Side-chain substitutions in a minibinder against ribosomal protein uL18

The starting design is a 94-residue minibinder that lays a strand and a helix against uL18, a protein of the bacterial large ribosomal subunit.

Target sequence: MKYTKQEARKRRHYRVRSKVSGTAAKPRLNVFKSNTNFYAQIIDDTTGTTLVSASSLNLGLKSGNIEAAKKVAEEIAKLAIAKSIVDVVFDRGGYLYHGKVKAFAEAARENGLKF

Starting design: SDLSLRKYYNEDGYLVIRVYLKGRGLFMEFPSKLEGLEAYRWIREMLEFRLNDLKRQREKSKRYSKEDFDKRIRAVEGAIEVIDELIEEEKRKQ

This is the structural model for those sequences.
Amino acid sequence: MKYTKQEARKRRHYRVRSKVSGTAAKPRLNVFKSNTNFYAQIIDDTTGTTLVSASSLNLGLKSGNIEAAKKVAEEIAKLAIAKSIVDVVFDRGGYLYHGKVKAFAEAARENGLKF
Amino acid sequence: SDLSLRKYYNEDGYLVIRVYLKGRGLFMEFPSKLEGLEAYRWIREMLEFRLNDLKRQREKSKRYSKEDFDKRIRAVEGAIEVIDELIEEEKRKQ
């Protein structure tokens, strides 16, 4: 069965755009926010292994506000660098890039992660 | 069971809890300054976070099979069961 030129192009474009996936060399930095906390993890998707994790809960912070997101970013960058992880793929987890997520990403870059 | 938990303190003074799976080795790692019940509850929250992430990727990924994701999902669910047992044991010490 033969696809039209346009259909083939759409299939290639869709595959390239649709997913963020991490590897051991460039693992995936993923975030989650709840009403009360902010969470982050770095994942090697080829093995399914979580390499490092951090949260406002683990840091003893009382809320998951913008300042907490910055502190979580500082902590996860420190843990990642201790394991020689510098290059990551940022996964917003379905959130828009503003507020806490933007603050987290900027703080993670300021603390040495590249993405 | 195919799971084991180990703990140690790293050079920065963090309590590190590691989850190992038979046949894979180190699966997840949780450095924490929390102890006892609080640490287990935090780890449970991180496992739930990972579970939701795996379910999201299972629906959308073309790179890995659904069987690969289902295997990983079952591993995280098993880790949650172990953590829930540790939480109940810790509560009985209180």

The binder's third strand runs alongside target Thr50, while its first helix lies across the target's sheet, from Leu57 and Asn58 at one end to Arg28 and Asp91 at the other. Its second helix reaches the target loop at Asp45 and Thr46. All structures and outcomes here are computed, and none has been checked by experiment.

Changing binder arginine 50 to valine and arginine 72 to asparagine is predicted to impair binding severely. Arg50 lies against target Ile43 and hydrogen bonds to Thr50 and the Gly48 backbone, while Arg72 bonds to the backbone of target Asp45 and Thr46. The shorter replacements probably cannot reach these partners, but the model finds no reliable pose, and the blame cannot be divided.

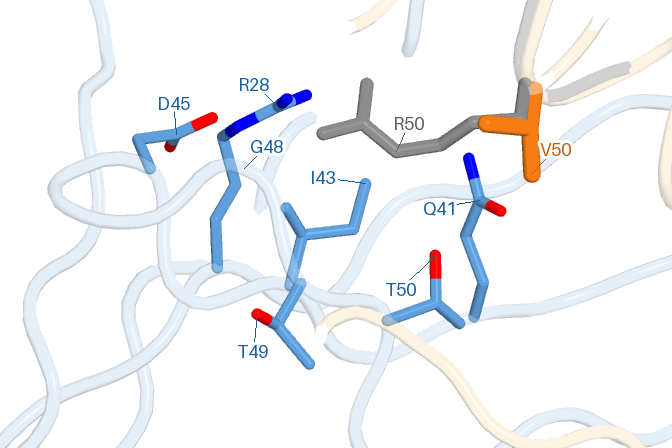
Arginine 50 to valine, overlaid on the earlier pose near target Ile43, Gly48 and Thr50, with the old side chain gray, the new one orange and target residues blue. These views use one predicted model apiece and draw its polar contacts as dashes; the discussion ignores those that don't recur across predictions.

With glutamate 45 to glycine and phenylalanine 49 to tryptophan, the design is less likely to bind, by the model. Binder Glu45 rests on target Tyr39, and Phe49 fills a patch formed by target Asn30, Val31, Phe32, Tyr39, Ala40 and Gln41. The new pose is uncertain. Tryptophan may be too large for the patch, or glycine may loosen the helix.

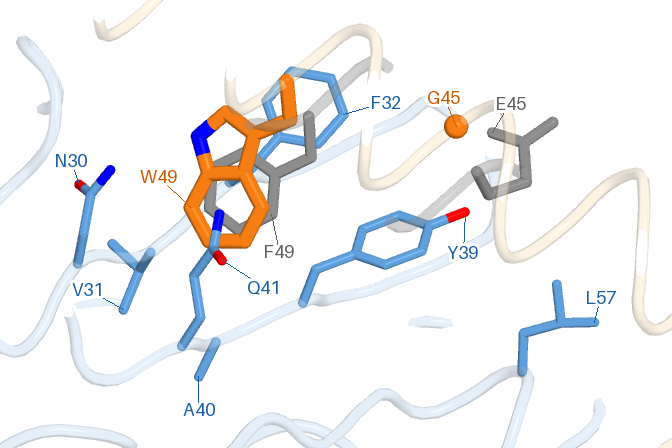
Phenylalanine 49 to tryptophan and glutamate 45 to glycine, near target Phe32, Tyr39 and Gln41.

Phenylalanine 49 to aspartate, made alone, is predicted to impair binding. No dependable pose emerges. A short, charged side chain would cover little of the target's aromatic patch and be costly to strip of water, which plausibly accounts for the loss.

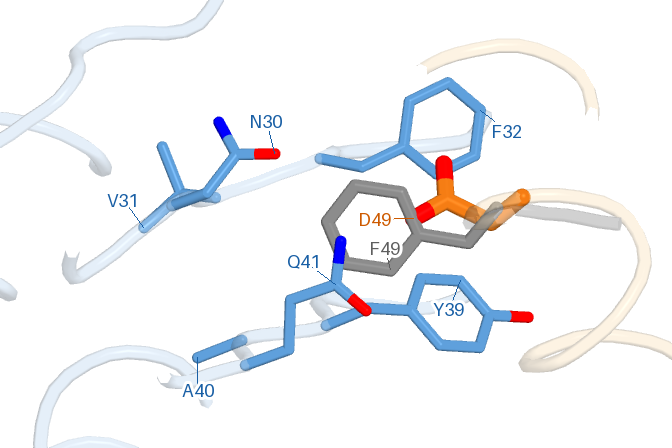
Phenylalanine 49 to aspartate, overlaid on the earlier pose near target Asn30, Phe32 and Tyr39.

Phenylalanine 27 to methionine leaves predicted binding about the same. The ring's packing against target Gly48 and Thr49 disappears, but the main-chain hydrogen bond to target Thr50 stays, and binder Arg24 gains a bond to the target's Thr47 backbone. Position 27 seems to work mainly through its backbone. The starting design remains the best design so far.

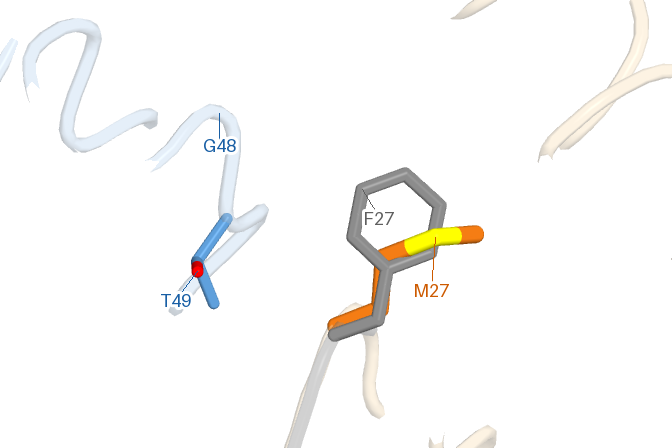
Phenylalanine 27 to methionine, beside target Gly48 and Thr49.

The next design combines proline 31 to valine with phenylalanine 49 to methionine, and is about as likely to bind, by the model. Val31 only grazes target Asn58, where proline made a backbone hydrogen bond, and binder Arg24 again reaches target Thr47. Met49 covers the same patch as phenylalanine, suggesting that a flexible hydrophobic chain can stand in for the ring. Neither substitution is kept.

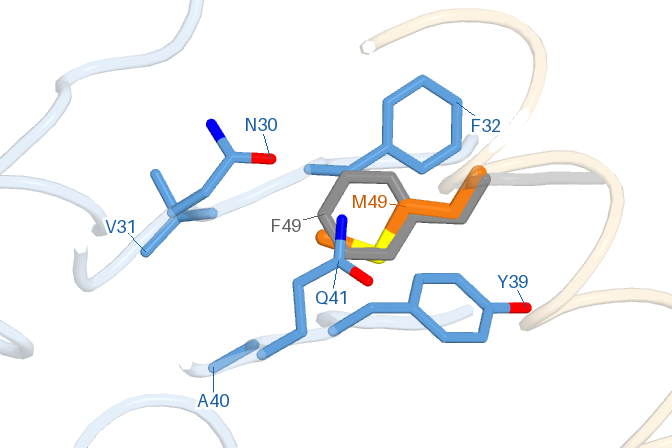
Phenylalanine 49 to methionine, beside target Val31, Phe32 and Tyr39.

Aspartate 53 to alanine is predicted to impair binding. Binder Asp53 forms a salt bridge with target Arg28, although it also lies near the negative Asp91. Alanine cannot make that bridge, and the binder no longer settles into a clear pose, so the attraction presumably outweighs the repulsion.

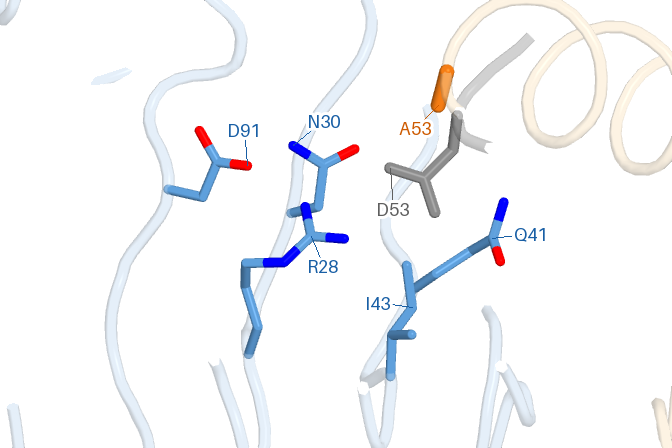
Aspartate 53 to alanine, near target Arg28 and Asp91.

Leucine 34 to histidine together with aspartate 53 to phenylalanine makes the design much less likely to bind, by the model. Binder Leu34 packs against target Asn58, and Asp53 supplies the salt bridge to target Arg28. Removing that charge again fits the alanine result, but without a trustworthy pose, the larger loss could reflect the bulky ring, the histidine or both.

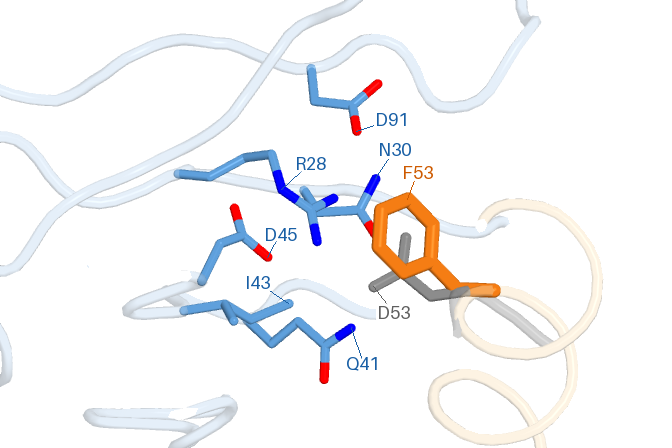
Aspartate 53 to phenylalanine, overlaid on the earlier pose near target Arg28, Gln41 and Asp91.

Predicted binding hardly changes with leucine 26 to tyrosine. Leucine merely brushes target Thr49, whereas tyrosine lies against target Thr47 and Gly48 and hydrogen bonds to the Gly48 backbone. In exchange, binder Phe27 loses its packing on Gly48, and both Phe27 and Arg50 lose their bonds to target Thr50. The gains and losses appear to cancel, and leucine stays.

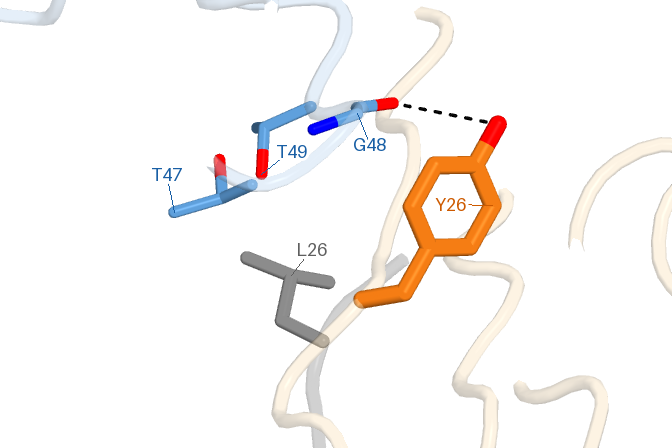
Leucine 26 to tyrosine near target Thr47, Gly48 and Thr49, with the old binder overlaid on the new pose.

Binder tyrosine 14 to phenylalanine has no appreciable effect on predicted binding. Neither residue makes a lasting contact with the target from this spot on the second strand, so the hydroxyl group apparently has no role at the interface.

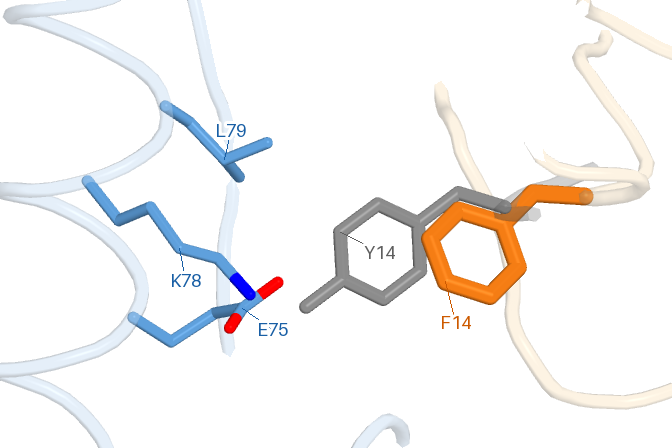
Binder tyrosine 14 to phenylalanine, shown with target Glu75, Lys78 and Leu79.

After phenylalanine 27 to leucine, the model rates the design about as likely to bind as before. Like methionine, leucine gives up the packing on target Gly48 and Thr49 but keeps the main-chain bond to Thr50. Binder Arg50 also loses its bond to target Thr50, at no evident cost. The starting design is still the best design so far.

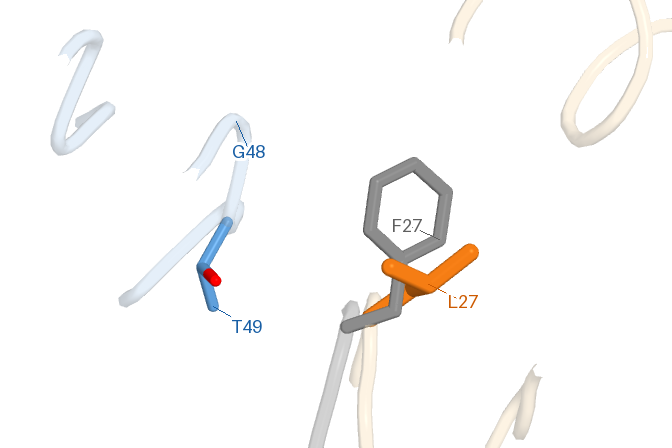
Phenylalanine 27 to leucine, beside target Gly48 and Thr49.

Proline 31 to isoleucine is predicted to improve binding greatly. The backbone hydrogen bond to target Asn58 persists, binder Lys62 gains packing against target Arg17, and binder Trp42 loses its bond to target Ser55. These shifts do not explain so large a gain. Isoleucine generally suits a strand better than proline, but so does valine, which brought no gain when paired with Met49. This becomes the best design so far.

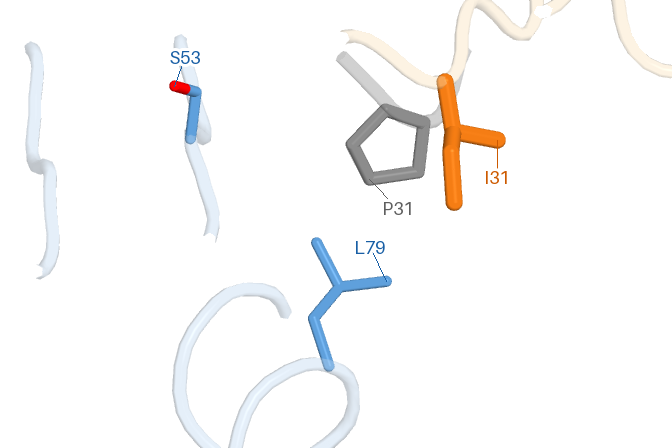
Proline 31 to isoleucine, near target Ser53 and Leu79.

Adding leucine 21 to arginine makes the design more likely to bind, by the model. Leucine has no steady target contact, while arginine just reaches the target loop at Thr47, and the packing of binder Lys62 on target Arg17 disappears. A long polar chain may suit this loop's edge, though so light a touch is a thin explanation. Arg21 joins Ile31 in the best design so far.

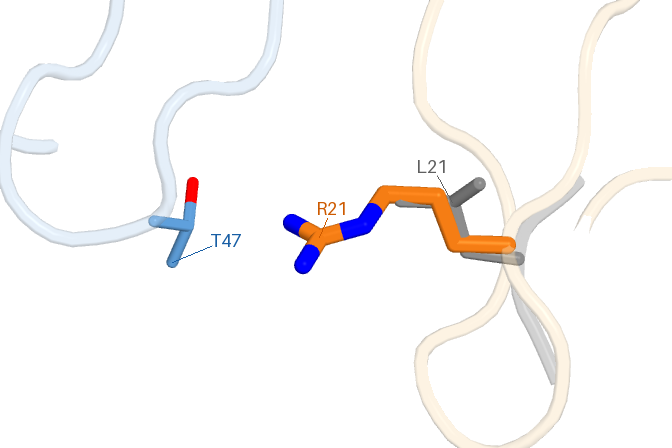
Leucine 21 to arginine, beside target Thr47.

A large drop in predicted binding follows lysine 33 to asparagine. From a binder loop, Lys33 forms a salt bridge with target Glu75 and a backbone hydrogen bond with Asn58. Asparagine keeps the backbone bond and adds contacts with Asn58, but it is short and uncharged, and the bridge is gone. The charge pair seems to be worth more than the added contacts.

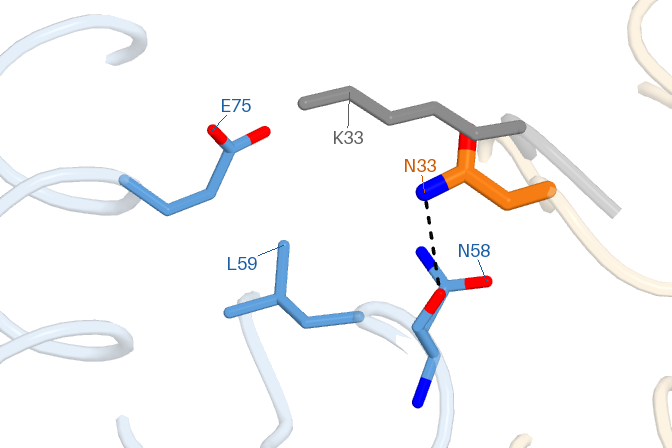
Lysine 33 to asparagine, near target Asn58, Leu59 and Glu75.

Arginine 50 to glycine is predicted to impair binding sharply. The packing on target Ile43 and the bonds to Gly48 and Thr50 vanish, leaving a faint contact with target Gln41. Binder Gln57 also loses a bond to target Asp45, and a salt bridge from binder Glu29 to target Lys83 does not compensate. Arginine's reach appears valuable despite the like charge of target Arg28 nearby, and glycine may also weaken the helix.

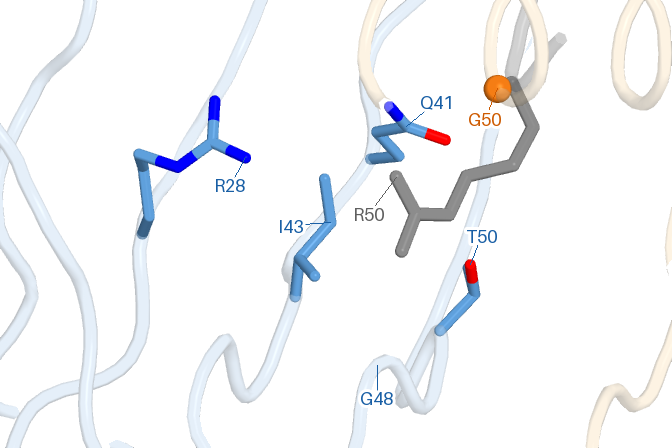
Arginine 50 to glycine, near target Gln41, Ile43, Gly48 and Thr50.

A design carrying phenylalanine 27 to leucine and arginine 56 to tyrosine is less likely to bind, by the model. Leu27 keeps the main-chain bond to target Thr50. Tyr56 trades arginine's salt bridge with target Asp91 for packing against target Tyr14, Arg17 and Ser18 and a bond to the Tyr14 backbone. Since Leu27 alone was neutral in the starting design, the lost bridge is the likelier cause.

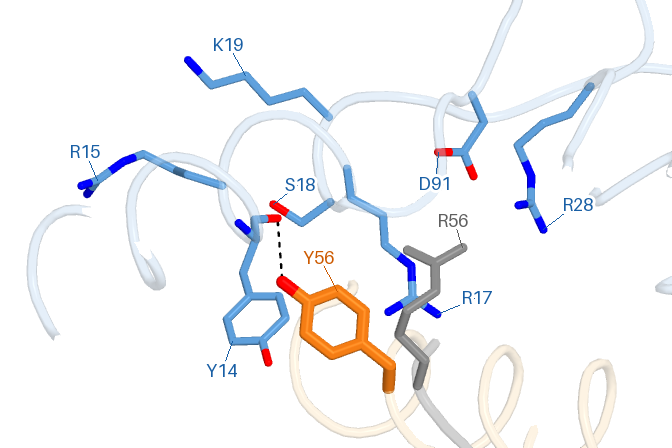
Arginine 56 to tyrosine, near target Tyr14, Arg17, Ser18 and Asp91.

With methionine 46 to glutamine, the design is far less likely to bind, by the model. Methionine packs against target Tyr39 and Ser53, whereas glutamine hydrogen bonds to target Gln41 and the Ala54 backbone. Elsewhere, binder Trp42 switches its bond from target Asn58 to Ser55, and binder Glu29 and Asp53 gain polar contacts. Such bonds largely replace bonds to water, so they probably cannot repay the lost hydrophobic packing.

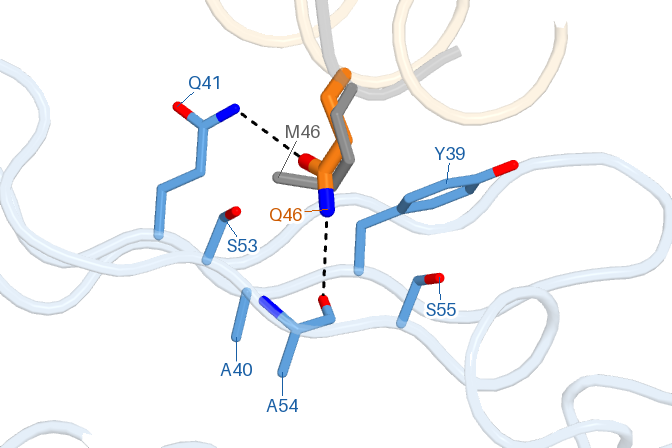
Methionine 46 to glutamine, near target Tyr39, Gln41, Ser53 and Ala54.

Leucine 34 to glutamate with arginine 50 to lysine is predicted to impair binding heavily. Glutamate puts a charge where binder Leu34 lay against target Leu57 and Asn58. Lysine keeps arginine's charge but lacks the broad guanidinium group suited to bonding with target Gly48 and Thr50. No convincing pose results, and either substitution could be responsible.

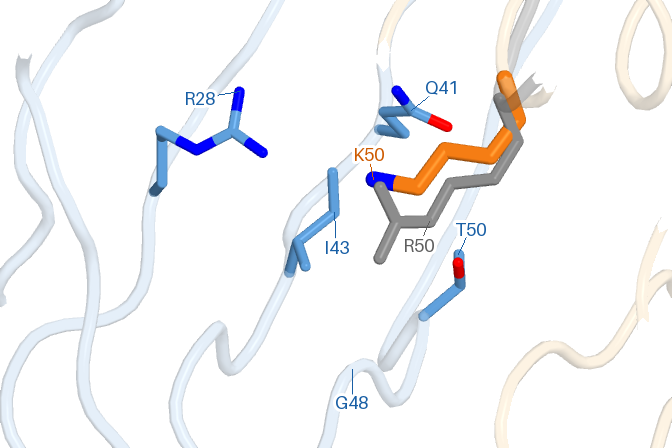
Arginine 50 to lysine, overlaid on the earlier pose near target Ile43, Gly48 and Thr50.

Pairing phenylalanine 27 to leucine with methionine 28 to alanine is predicted to improve binding substantially. Leu27 keeps the main-chain bond to target Thr50, while Ala28 scarcely meets the threonine that methionine packed against, and binder Arg50 loses its bond there. Binder Leu26 gains packing and a backbone hydrogen bond with target Thr49, and binder Glu29 bridges to target Lys83. Smaller side chains may let the strands fit together better, although Ala28 is never tried alone. Both substitutions join Ile31 and Arg21 in the best design so far.

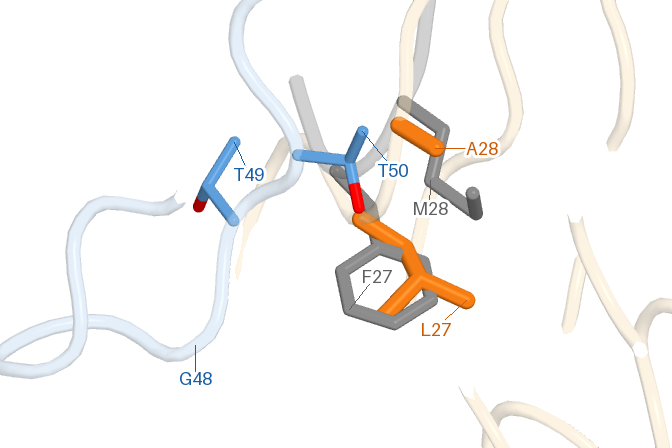
Phenylalanine 27 to leucine and methionine 28 to alanine, beside target Gly48, Thr49 and Thr50.

Glutamate 11 to lysine plus tryptophan 42 to phenylalanine leaves the design much less likely to bind, by the model. Binder position 11 makes no stable target contact either way. Phe42 still lies against target Ser55 and Asn58, but loses tryptophan's packing on Leu57 and its hydrogen bond to Asn58. Binder Arg50 and Asp53 also lose bonds to target Gly48 and Gln41. The smaller ring is the natural suspect, though the charge reversal may contribute.

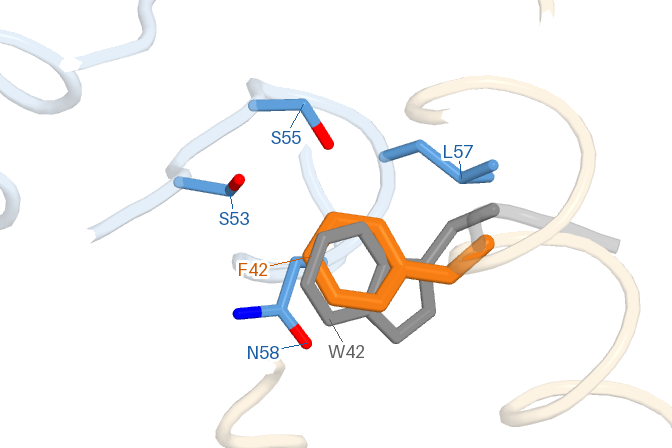
Tryptophan 42 to phenylalanine, near target Ser55, Leu57 and Asn58.

The best design overall carries leucine 21 to arginine, phenylalanine 27 to leucine, methionine 28 to alanine and proline 31 to isoleucine. Its interface is confidently modelled, and it is predicted to bind far better than the starting design.

Final design: SDLSLRKYYNEDGYLVIRVYRKGRGLLAEFISKLEGLEAYRWIREMLEFRLNDLKRQREKSKRYSKEDFDKRIRAVEGAIEVIDELIEEEKRKQ

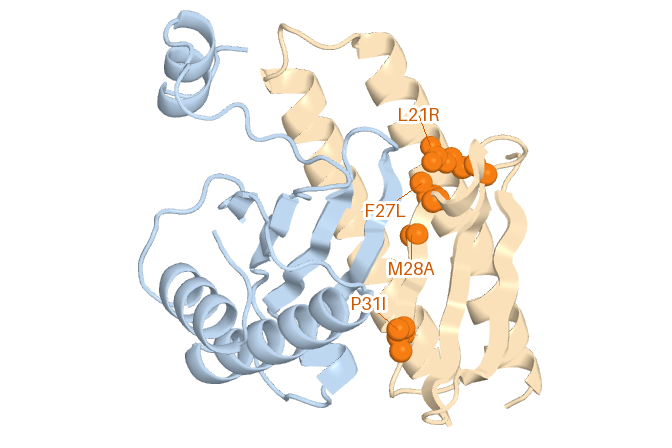
The final complex, with the target pale blue, the binder pale orange and the side chains that differ from the start as orange spheres.

Against this target, the predictions favor a binder strand that pairs through its backbone with target Thr49 and Thr50, with leucine and alanine together at binder positions 27 and 28, isoleucine at 31 and arginine nearby at 21. On the helix they favor hydrophobic side chains facing target Tyr39, namely methionine at 46 and phenylalanine, or possibly methionine, at 49. Binder Arg50 should reach across target Ile43 to the Gly48 backbone. The preferred charge pairs are binder Lys33 with target Glu75, binder Asp53 with target Arg28 and, less certainly, binder Arg56 with target Asp91. Binder Trp42, Leu34 and Arg72 also look worth keeping, though each is changed only alongside another substitution. The predictions disfavor polar residues at 46 and 49, a shortened side chain at 50, and giving up a salt bridge or hydrophobic packing merely to add hydrogen bonds.